# Editing an antibody against a bacterial DUF5615 protein

The target is a bacterial protein containing a DUF5615 domain, and the binder is an antibody Fv.

Target sequence: MKILFDEDVPWKLFRWFPHHDVQSVVGREWGGVKNGALLQLIEQEGFDVFLTGDKNMSDQQRLSGRPFAVLVLSAINWPVIRPHVSKRVAAIESSGPGTVTVVECGEFQKRRR

Starting antibody: VH: EVQLQQSGPELVKPGASVKMSCKASGYILYDVYFHWVKQKPGQGLEWIGYINPVTGITKYNEKFKGKATLTSDKSSSTAYMELSSLTSEDSAVYYCAREFLLRYWGQGTLVTVSA VL: DIVMTQSPATLSVTPGDRVSLSCRASQSINISLHWYRQKSHESPRLLIKYASIRISGIPSRFSGSGSGSDFTLSINSVEPEDVGVYYCQNTTNSTVTFGSGTKLEIK

Predicted complex (target, then binder):
């Protein structure tokens, strides 16, 4: 699968997907690209999965039906999410296009924004 | 700062193979792209492909499939390109470049194919 | 299969001139178009990413515009240091294609 990490996802997590093509919004230098254009670029570039910590992305009405899955991490702090890594792998590998899923990976009080 | 040091010039005969290297120094957080680019003297840039230096996953320009082979050694932060079955059309400068948008470039490796 | 066409092939100018370099894609590439300059005997340098976003450290006289299939690099007031070959680059579908280049010269 071709997997895109949002900028708030700890890059270290890529090590748990050795058989997937993992890329990053930051590594693609998509900084400065407007939000609407971002989703279009994700689709155009053929990503299967968009992994994000942005809980606003859990709104299935806005994101359902796209040719990629959106997975929203419940936490993004590396020490918090590290014990739950196997669950994240399983959720990504089982995800399908047009879905929006929250991946439970612990609790962290810091809000993304 | 990221720096890319390429191996020295090569003078080779037609039909031979050559393997060149590109050693990265400095830190790249998103370490997914080692590109290779060909430039014949006085001509434009031609993308050969990339390798992910962590996973070994490659993508090639179709024109270079069977001509170029990309490999990497993670422990030495070095990427390699091998060109096979050399002809005069392979005489060029070969650049390595890092990051998705080719932010960091090596100095180039001159390959000269002559009888 | 995307062809990048640059024009003109050579552009001869006087310092202070405003210039425009054209790049056209054979099909829509959205904003996945980038601009490089290569000075004589040097490696290329990235100037503009995603059609219009200037790279840090690039002088403000450089600007980019366009989307879809037609793109322009503008230099507001050309300086002697701007001599070189300018390449546009498509990165759609993680496949890199360069245009043929525009050589910028000082008269």
């Amino acid at each position: 699968m071709k997997i895109l990490f949002d900028e708030d996802v700890p890059w270290k997590l890529f090590r748990w997907f050795p058989h997937h093509d993992v890329q990053s919004v930051v590594g693609r230098e998509w900084g400065g690209v407007k939000n609407g254009a971002l989703l279009q670029l994700i689709e155009q570039e053929g990503f299967d999965v968009f992994l994000t910590g942005d809980k606003n992305m859990s709104d299935q009405q806005r994101l359902s039906g796209r040719p990629f899955a959106v997975l929203v991490l419940s936490a993004i702090n590396w020490p918090v999410i590290r014990p739950h890594v196997s669950k994240r792998v399983a959720a990504i590998e089982s995800s399908g296009p047009g879905t929006v899923t929250v991946v439970e990976c612990g609790e962290f009080q810091k809000r993304r924004r | 700062e990221v720096q890319l040091q390429q191996s020295g010039p090569e003078l080779v005969k037609p039909g031979a193979s050559v393997k060149m290297s590109c050693k990265a120094s400095g830190y790249i957080l998103y370490d997914v792209y080692f590109h290779w680019v060909k430039q014949k003297p006085g001509q434009g840039l031609e993308w050969i492909g990339y390798i992910n230096p962590v996973t070994g996953i490659t993508k090639y320009n179709e024109k270079f499939k069977g001509k170029a082979t990309l490999t990497s050694d993670k422990s030495s932060s070095t990427a390699y390109m091998e060109l096979s079955s050399l002809t005069s059309e392979d005489s060029a400068v070969y650049y390595c470049a890092r990051e998705f948008l080719l932010r960091y470039w090596g100095q180039g490796t001159l390959v000269t194919v002559s009888a | 299969d995307i062809v990048m066409t640059q024009s003109p092939a050579t552009l001869s100018v006087t310092p202070g001139d405003r210039v425009s370099l054209s790049c056209r894609a054979s099909q829509s590439i959205n904003i996945s178009l980038h601009w490089y300059r290569q000075k004589s005997h040097e490696s290329p340098r990235l100037l503009i990413k995603y059609a219009s976003i200037r790279i840090s450290g690039i002088p403000s006289r450089f600007s980019g515009s366009g989307s879809g299939s037609d793109f322009t690099l503008s230099i507001n007031s050309v300086e002697p240091e701007d001599v070189g070959v300018y390449y546009c680059q498509n990165t759609t579908n993680s496949t890199v294609t360069f245009g043929s280049g525009t050589k910028l010269e000082i008269k």

The site spans a strand (D21 to S24), a loop (E29 to V33) and helical residues including W11, F14, R28, L41, Q44 and E45. Target residues carry no prefix, while H: and L: mark the antibody's heavy and light chains, each numbered sequentially.

All structures and changes in binding here are computed, not measured. Each mutant is built on the current lead, initially the starting antibody, and compared with it.

## 1. Is H:Y30N + L:S32V + L:K49Q likely to strengthen binding?

No, it probably weakens it greatly. In the current lead, H:Y30 in CDR-H1 lies against W11, S24, V26 and G27, framework residue L:K49 forms a salt bridge with E29, and L:S32 grazes the L41 helix. The mutant cannot be placed reliably, so lost ring packing and lost charge are only possible causes.

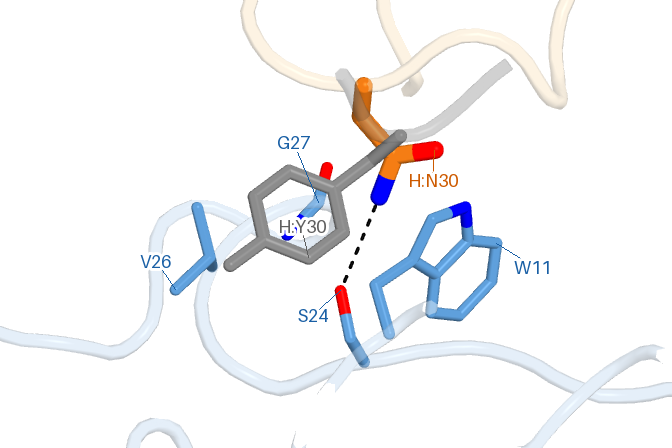
H:Y30N beside W11, S24, V26 and G27, with the old side chain gray, the new one orange and target residues blue. Dashes in these pictures mark polar contacts in a single prediction; some don't hold up in repeat predictions, and the text doesn't count them.

## 2. Can L:N30G be regarded as beneficial for engaging the target?

No, it is predicted to be inconsequential. This CDR-L1 asparagine only brushes Q40, L41 and Q44, so there seems little to lose. Glycine stays faintly in touch with Q44.

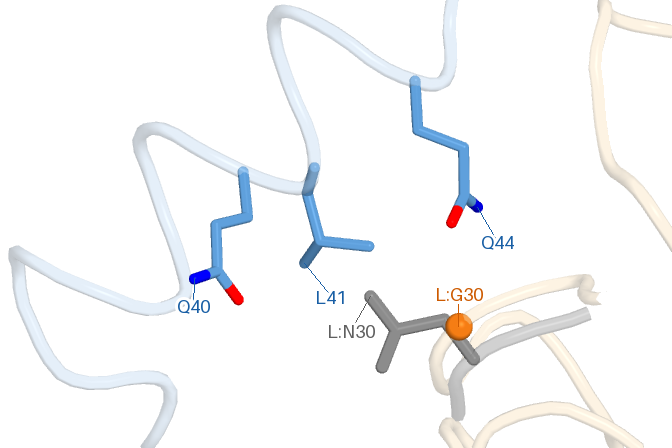
L:N30G near Q40, L41 and Q44.

## 3. Keep, cut or indifferent on H:V54I + H:L101Y?

Cut; predicted binding worsens sharply. H:V54 in CDR-H2 rests against F14, and H:L101 in CDR-H3 against E29. Both replacements are bulkier and might crowd the interface, but no trustworthy model of the complex emerges to show this.

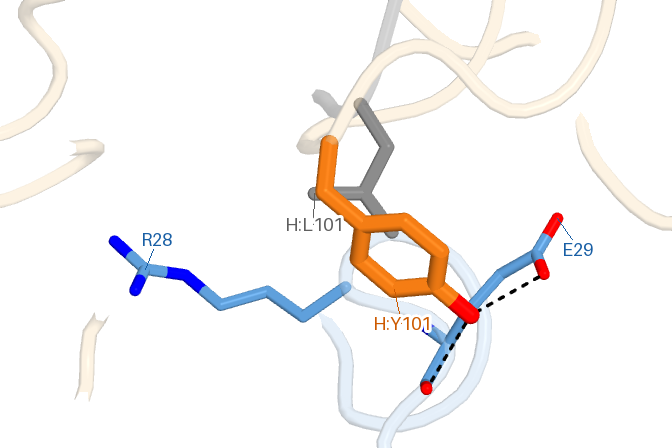
H:L101Y beside R28 and E29.

## 4. Is H:Y50Q + L:T91P likely to strengthen binding?

No, it probably weakens it. Position H:50 makes no lasting target contact before or after, and L:91 merely skims E45. Elsewhere, hydrogen bonds to D21 and K2 appear, while L:Y50 loses its packing with E29 and L:T92 with Q44. The effect may be indirect, perhaps through proline reshaping CDR-L3.

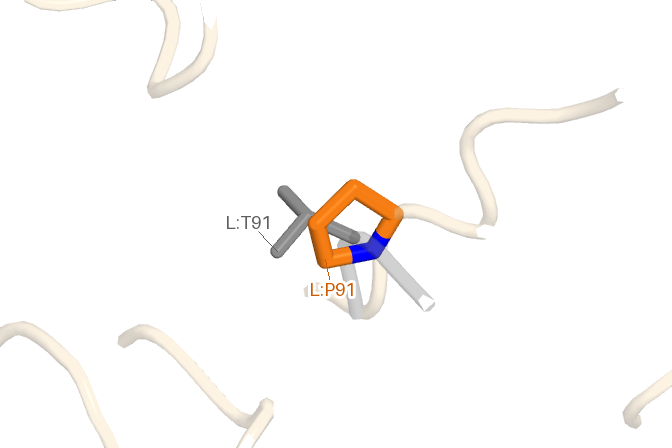
L:T91P, with no target residue close enough to draw.

## 5. Can H:Y33W be regarded as beneficial?

Yes, it is predicted to be, and it becomes the current lead. The CDR-H1 tyrosine hydrogen-bonds to Q23; tryptophan instead lies across Q23, G27 and R28. Its broader ring plausibly covers enough surface to outweigh the lost bond.

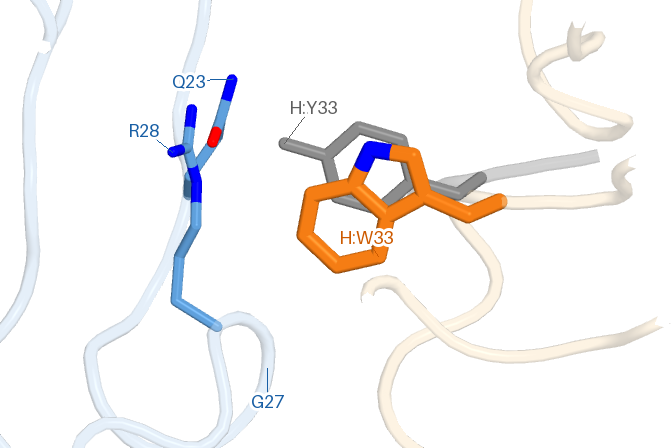
H:Y33W beside Q23, G27 and R28.

## 6. What is the call on H:Y30F + H:F100K + H:L101D?

Cut; modelled binding is far worse. H:Y30 loses its hydroxyl, and two hydrophobic CDR-H3 residues become charged. H:F100 leans on R28 and H:L101 on E29, so lysine and aspartate could each face a like charge. Repulsion remains a guess, since the mutant's placement is uncertain.

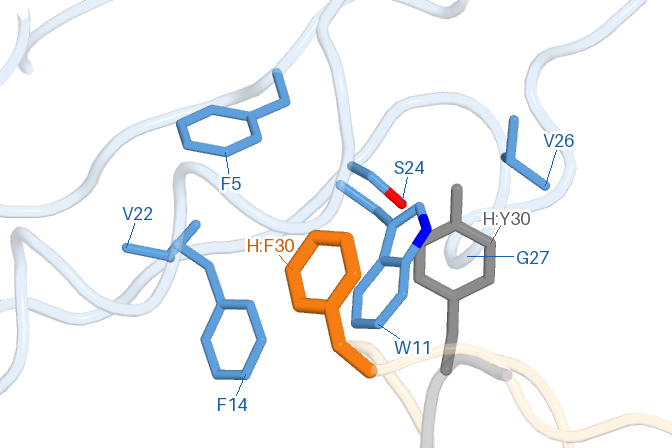
H:Y30F among target residues including W11, F14, S24 and V26.

## 7. Is H:F100Q + L:I31Y + L:T92S likely to strengthen binding?

No, it probably weakens it severely. The edits remove the ring beside R28, enlarge the isoleucine that meets V33 and L41, and trim the threonine against Q44. With no dependable bound structure, their effects cannot be separated.

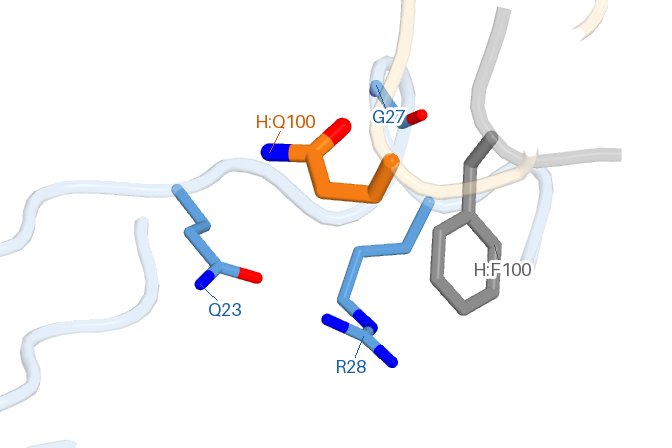
H:F100Q near Q23, G27 and R28.

## 8. Can L:N30R be regarded as beneficial?

No, it is expected to make little difference. Arginine reaches Q40, lying against it and forming a hydrogen bond, and L:T92 gains a bond to Q44. Such polar contacts may only replace bonds to water.

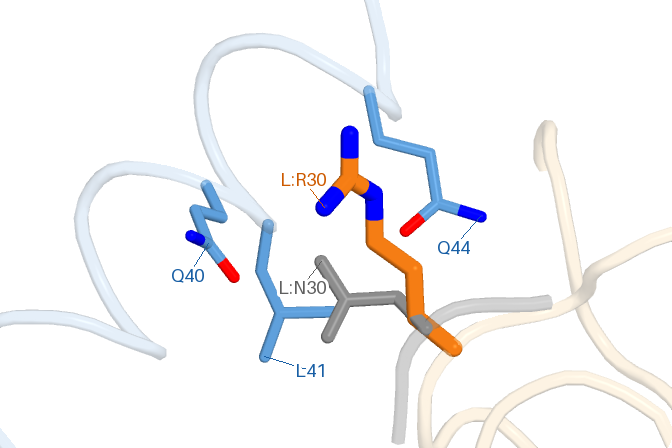
L:N30R beside Q40, L41 and Q44.

## 9. Keep, cut or indifferent on L:I29H + L:S32Y?

Cut; predicted binding worsens. Histidine gives up a faint touch on Q44, while tyrosine gains packing with L41 and E45 and a hydrogen bond to Q44. However, L:I31 leaves V33 and L41, L:K49 loses its bond to the E29 backbone, and CDR-H2 picks up P18 to H20. Added bulk in CDR-L1 may be shifting the whole antibody.

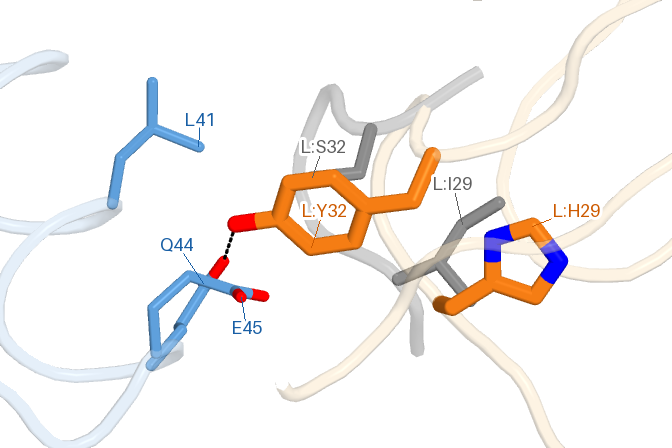
L:S32Y and L:I29H near L41, Q44 and E45.

## 10. Is H:Y30T + H:N52Y + L:T92Y likely to strengthen binding?

Yes, likely, and all three edits carry forward. H:T30 trades broad packing for a hydrogen bond to W11, while neighbouring H:D31 now meets W11 and S24. In CDR-H2, H:Y52 reaches a target that asparagine did not hold, bonding to the V22 backbone and lying against Q23. L:Y92 keeps the Q44 contact.

Better coverage of the strand may help, though no edit can be credited alone. The gain comes despite L:K49 losing its E29 salt bridge.

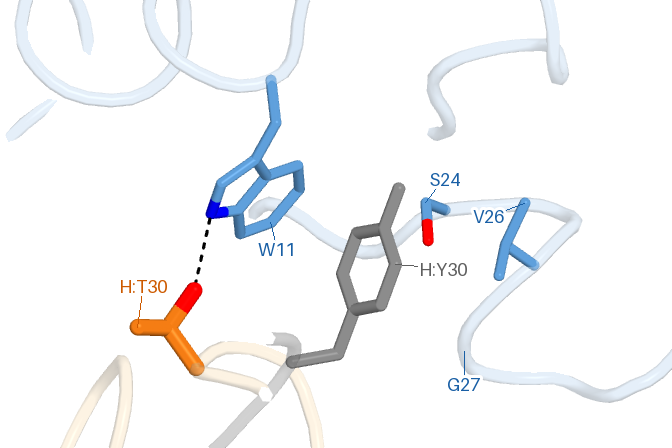
H:Y30T beside W11, S24, V26 and G27.

## 11. Can H:I57K + H:L101N + L:N93L be regarded as beneficial?

No, it is predicted to be detrimental. H:I57 rests against D21, which lysine hardly reaches despite its opposite charge. H:N101 stays beside E29 but lacks leucine's backbone hydrogen bond. L:L93 keeps the backbone bond to E45 and adds packing with Q44, and the L:K49 salt bridge returns. The heavy-chain losses may outweigh these gains.

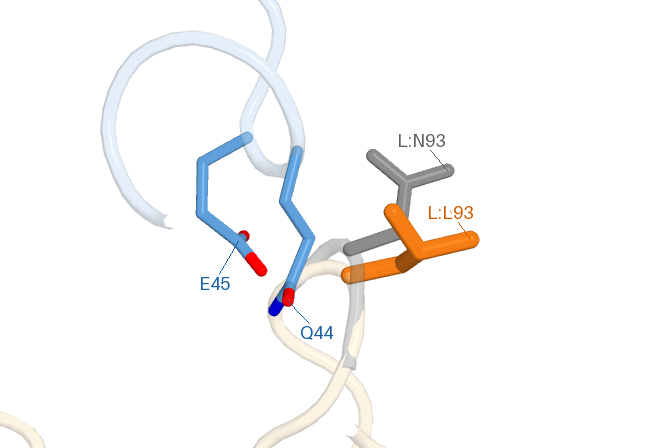
L:N93L beside Q44 and E45.

## 12. What is the call on L:N30G in the current lead?

Indifferent; modelled binding is flat. L:N30 now hydrogen-bonds to Q44, and glycine leaves only a glancing contact, which suggests that the bond is worth little.

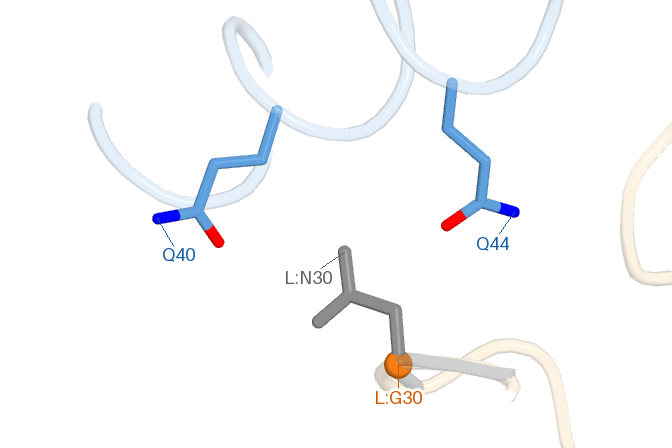
L:N30G near Q40 and Q44.

## 13. Is H:R103K likely to strengthen binding?

No, it is probably neutral. The CDR-H3 arginine forms a salt bridge with E29, which the shorter lysine scarcely reaches. The retained positive charge may suffice, or the bridge may contribute little.

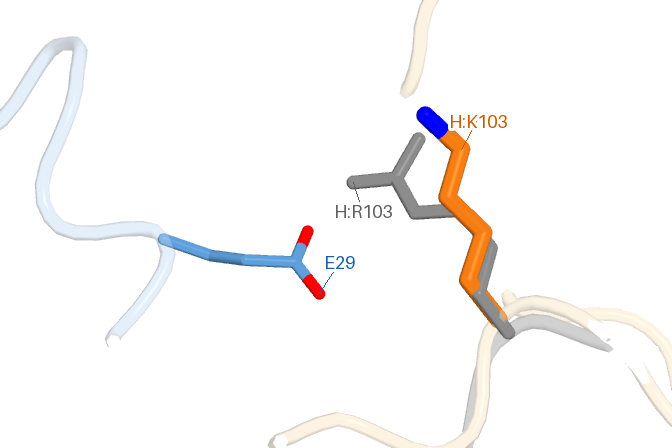
H:R103K near E29.

## 14. Can H:D31M + L:N93R be regarded as beneficial?

Yes, it is predicted to be, and this mutant becomes the current lead. Methionine replaces aspartate's hydrogen bond to S24 with packing and stays against W11, where a nonpolar chain plausibly fits better. In CDR-L3, arginine adds packing with Q44 and keeps the backbone bond to E45. Leucine makes those same contacts in mutant 11, so they alone do not settle which edit helps.

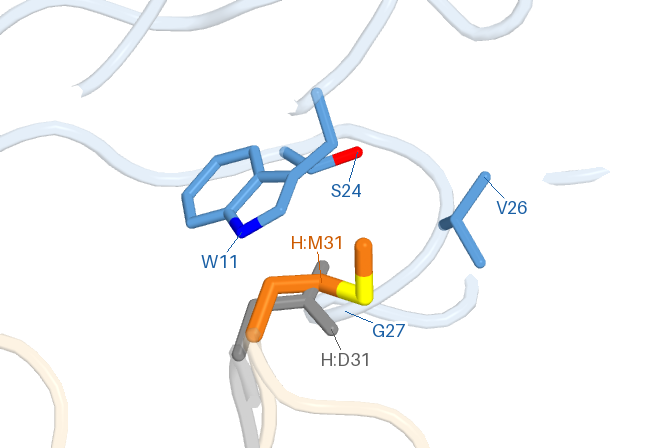
H:D31M beside W11, S24, V26 and G27.

## 15. Keep, cut or indifferent on H:V54A + H:F100Y + L:Y50D?

Cut; predicted binding falls steeply. Alanine no longer reaches W11 and F14. L:Y50 in CDR-L2 bonds to W30 and the R28 backbone and nestles against W30, V33 and L41; aspartate only skirts that loop, bringing negative charge near E29. H:Y100 adds a hydrogen bond to R28, but L:S94 loses its side-chain bonds to R28 and E45. Lost packing is a likely contributor.

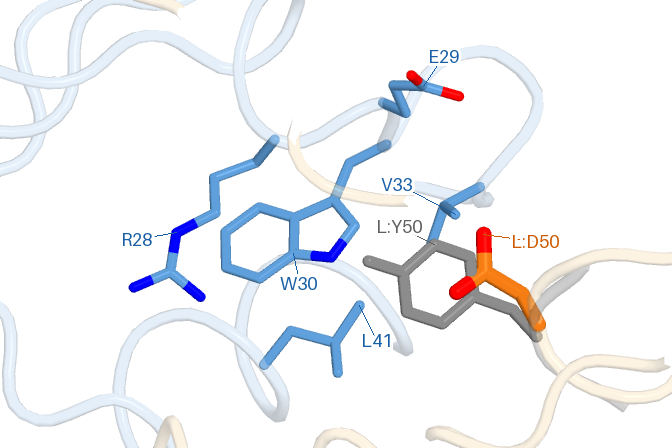
L:Y50D near R28, E29, W30, V33 and L41.

## 16. Is L:N30G likely to strengthen binding in the current lead?

No, it is probably neutral. The hydrogen bond to Q44 disappears and glycine makes no lasting contact, again suggesting a dispensable side chain.

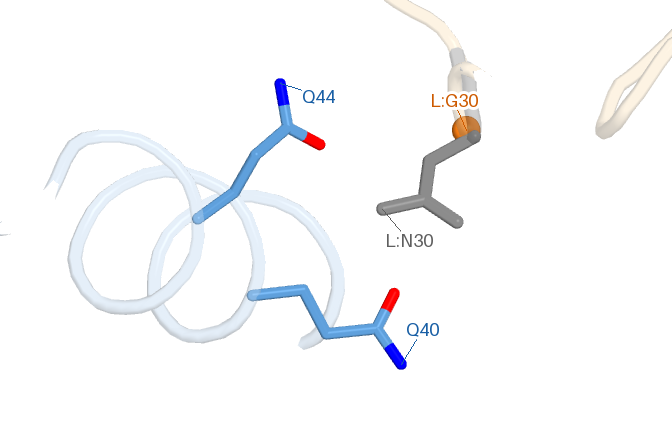
L:N30G near Q40 and Q44.

## What this target wants

The best design is mutant 14, which carries H:Y30T + H:D31M + H:Y33W + H:N52Y + L:T92Y + L:N93R. It is predicted to bind far better than the starting antibody, with a confidently modelled interface.

Final antibody: VH: EVQLQQSGPELVKPGASVKMSCKASGYILTMVWFHWVKQKPGQGLEWIGYIYPVTGITKYNEKFKGKATLTSDKSSSTAYMELSSLTSEDSAVYYCAREFLLRYWGQGTLVTVSA VL: DIVMTQSPATLSVTPGDRVSLSCRASQSINISLHWYRQKSHESPRLLIKYASIRISGIPSRFSGSGSGSDFTLSINSVEPEDVGVYYCQNTYRSTVTFGSGTKLEIK

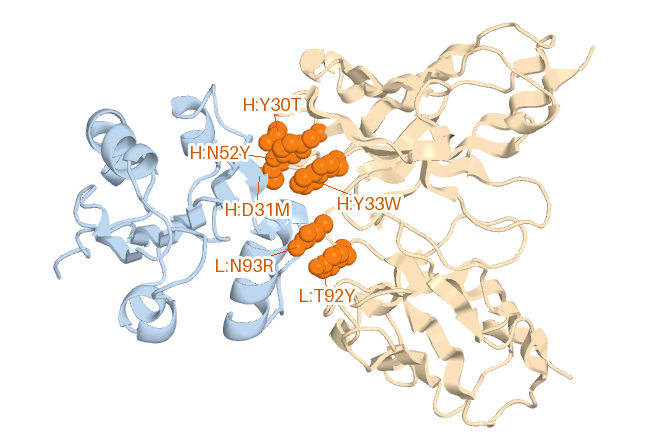
The final complex, with the target pale blue, the antibody pale orange and side chains that differ from the start as orange spheres.

The predictions favor broad rings over the stretch from V22 to R28. H:W33 is the only gain shown in isolation, with H:Y52 and H:F100 covering neighbouring surface. Around W11 and F14, they favor nonpolar H:M31 and H:V54 alongside a small hydrogen-bonding H:T30, while H:I57 covers D21.

At the E29 to V33 loop and nearby L41, the favored design keeps aromatic L:Y50 and aliphatic H:L101 and L:I31. At Q44 and E45, it uses the long side chains of L:Y92 and L:R93, with hydrogen bonds from L:S94. L:N30 tolerates glycine or arginine, and H:R103 tolerates lysine.

The predictions caution against replacing H:F100, H:L101, H:V54 or L:Y50, adding negative charge near E29, or adding bulk at L:I31 and L:S32, although each warning comes from combined edits. An extra hydrogen bond or salt bridge does not by itself ensure better predicted binding.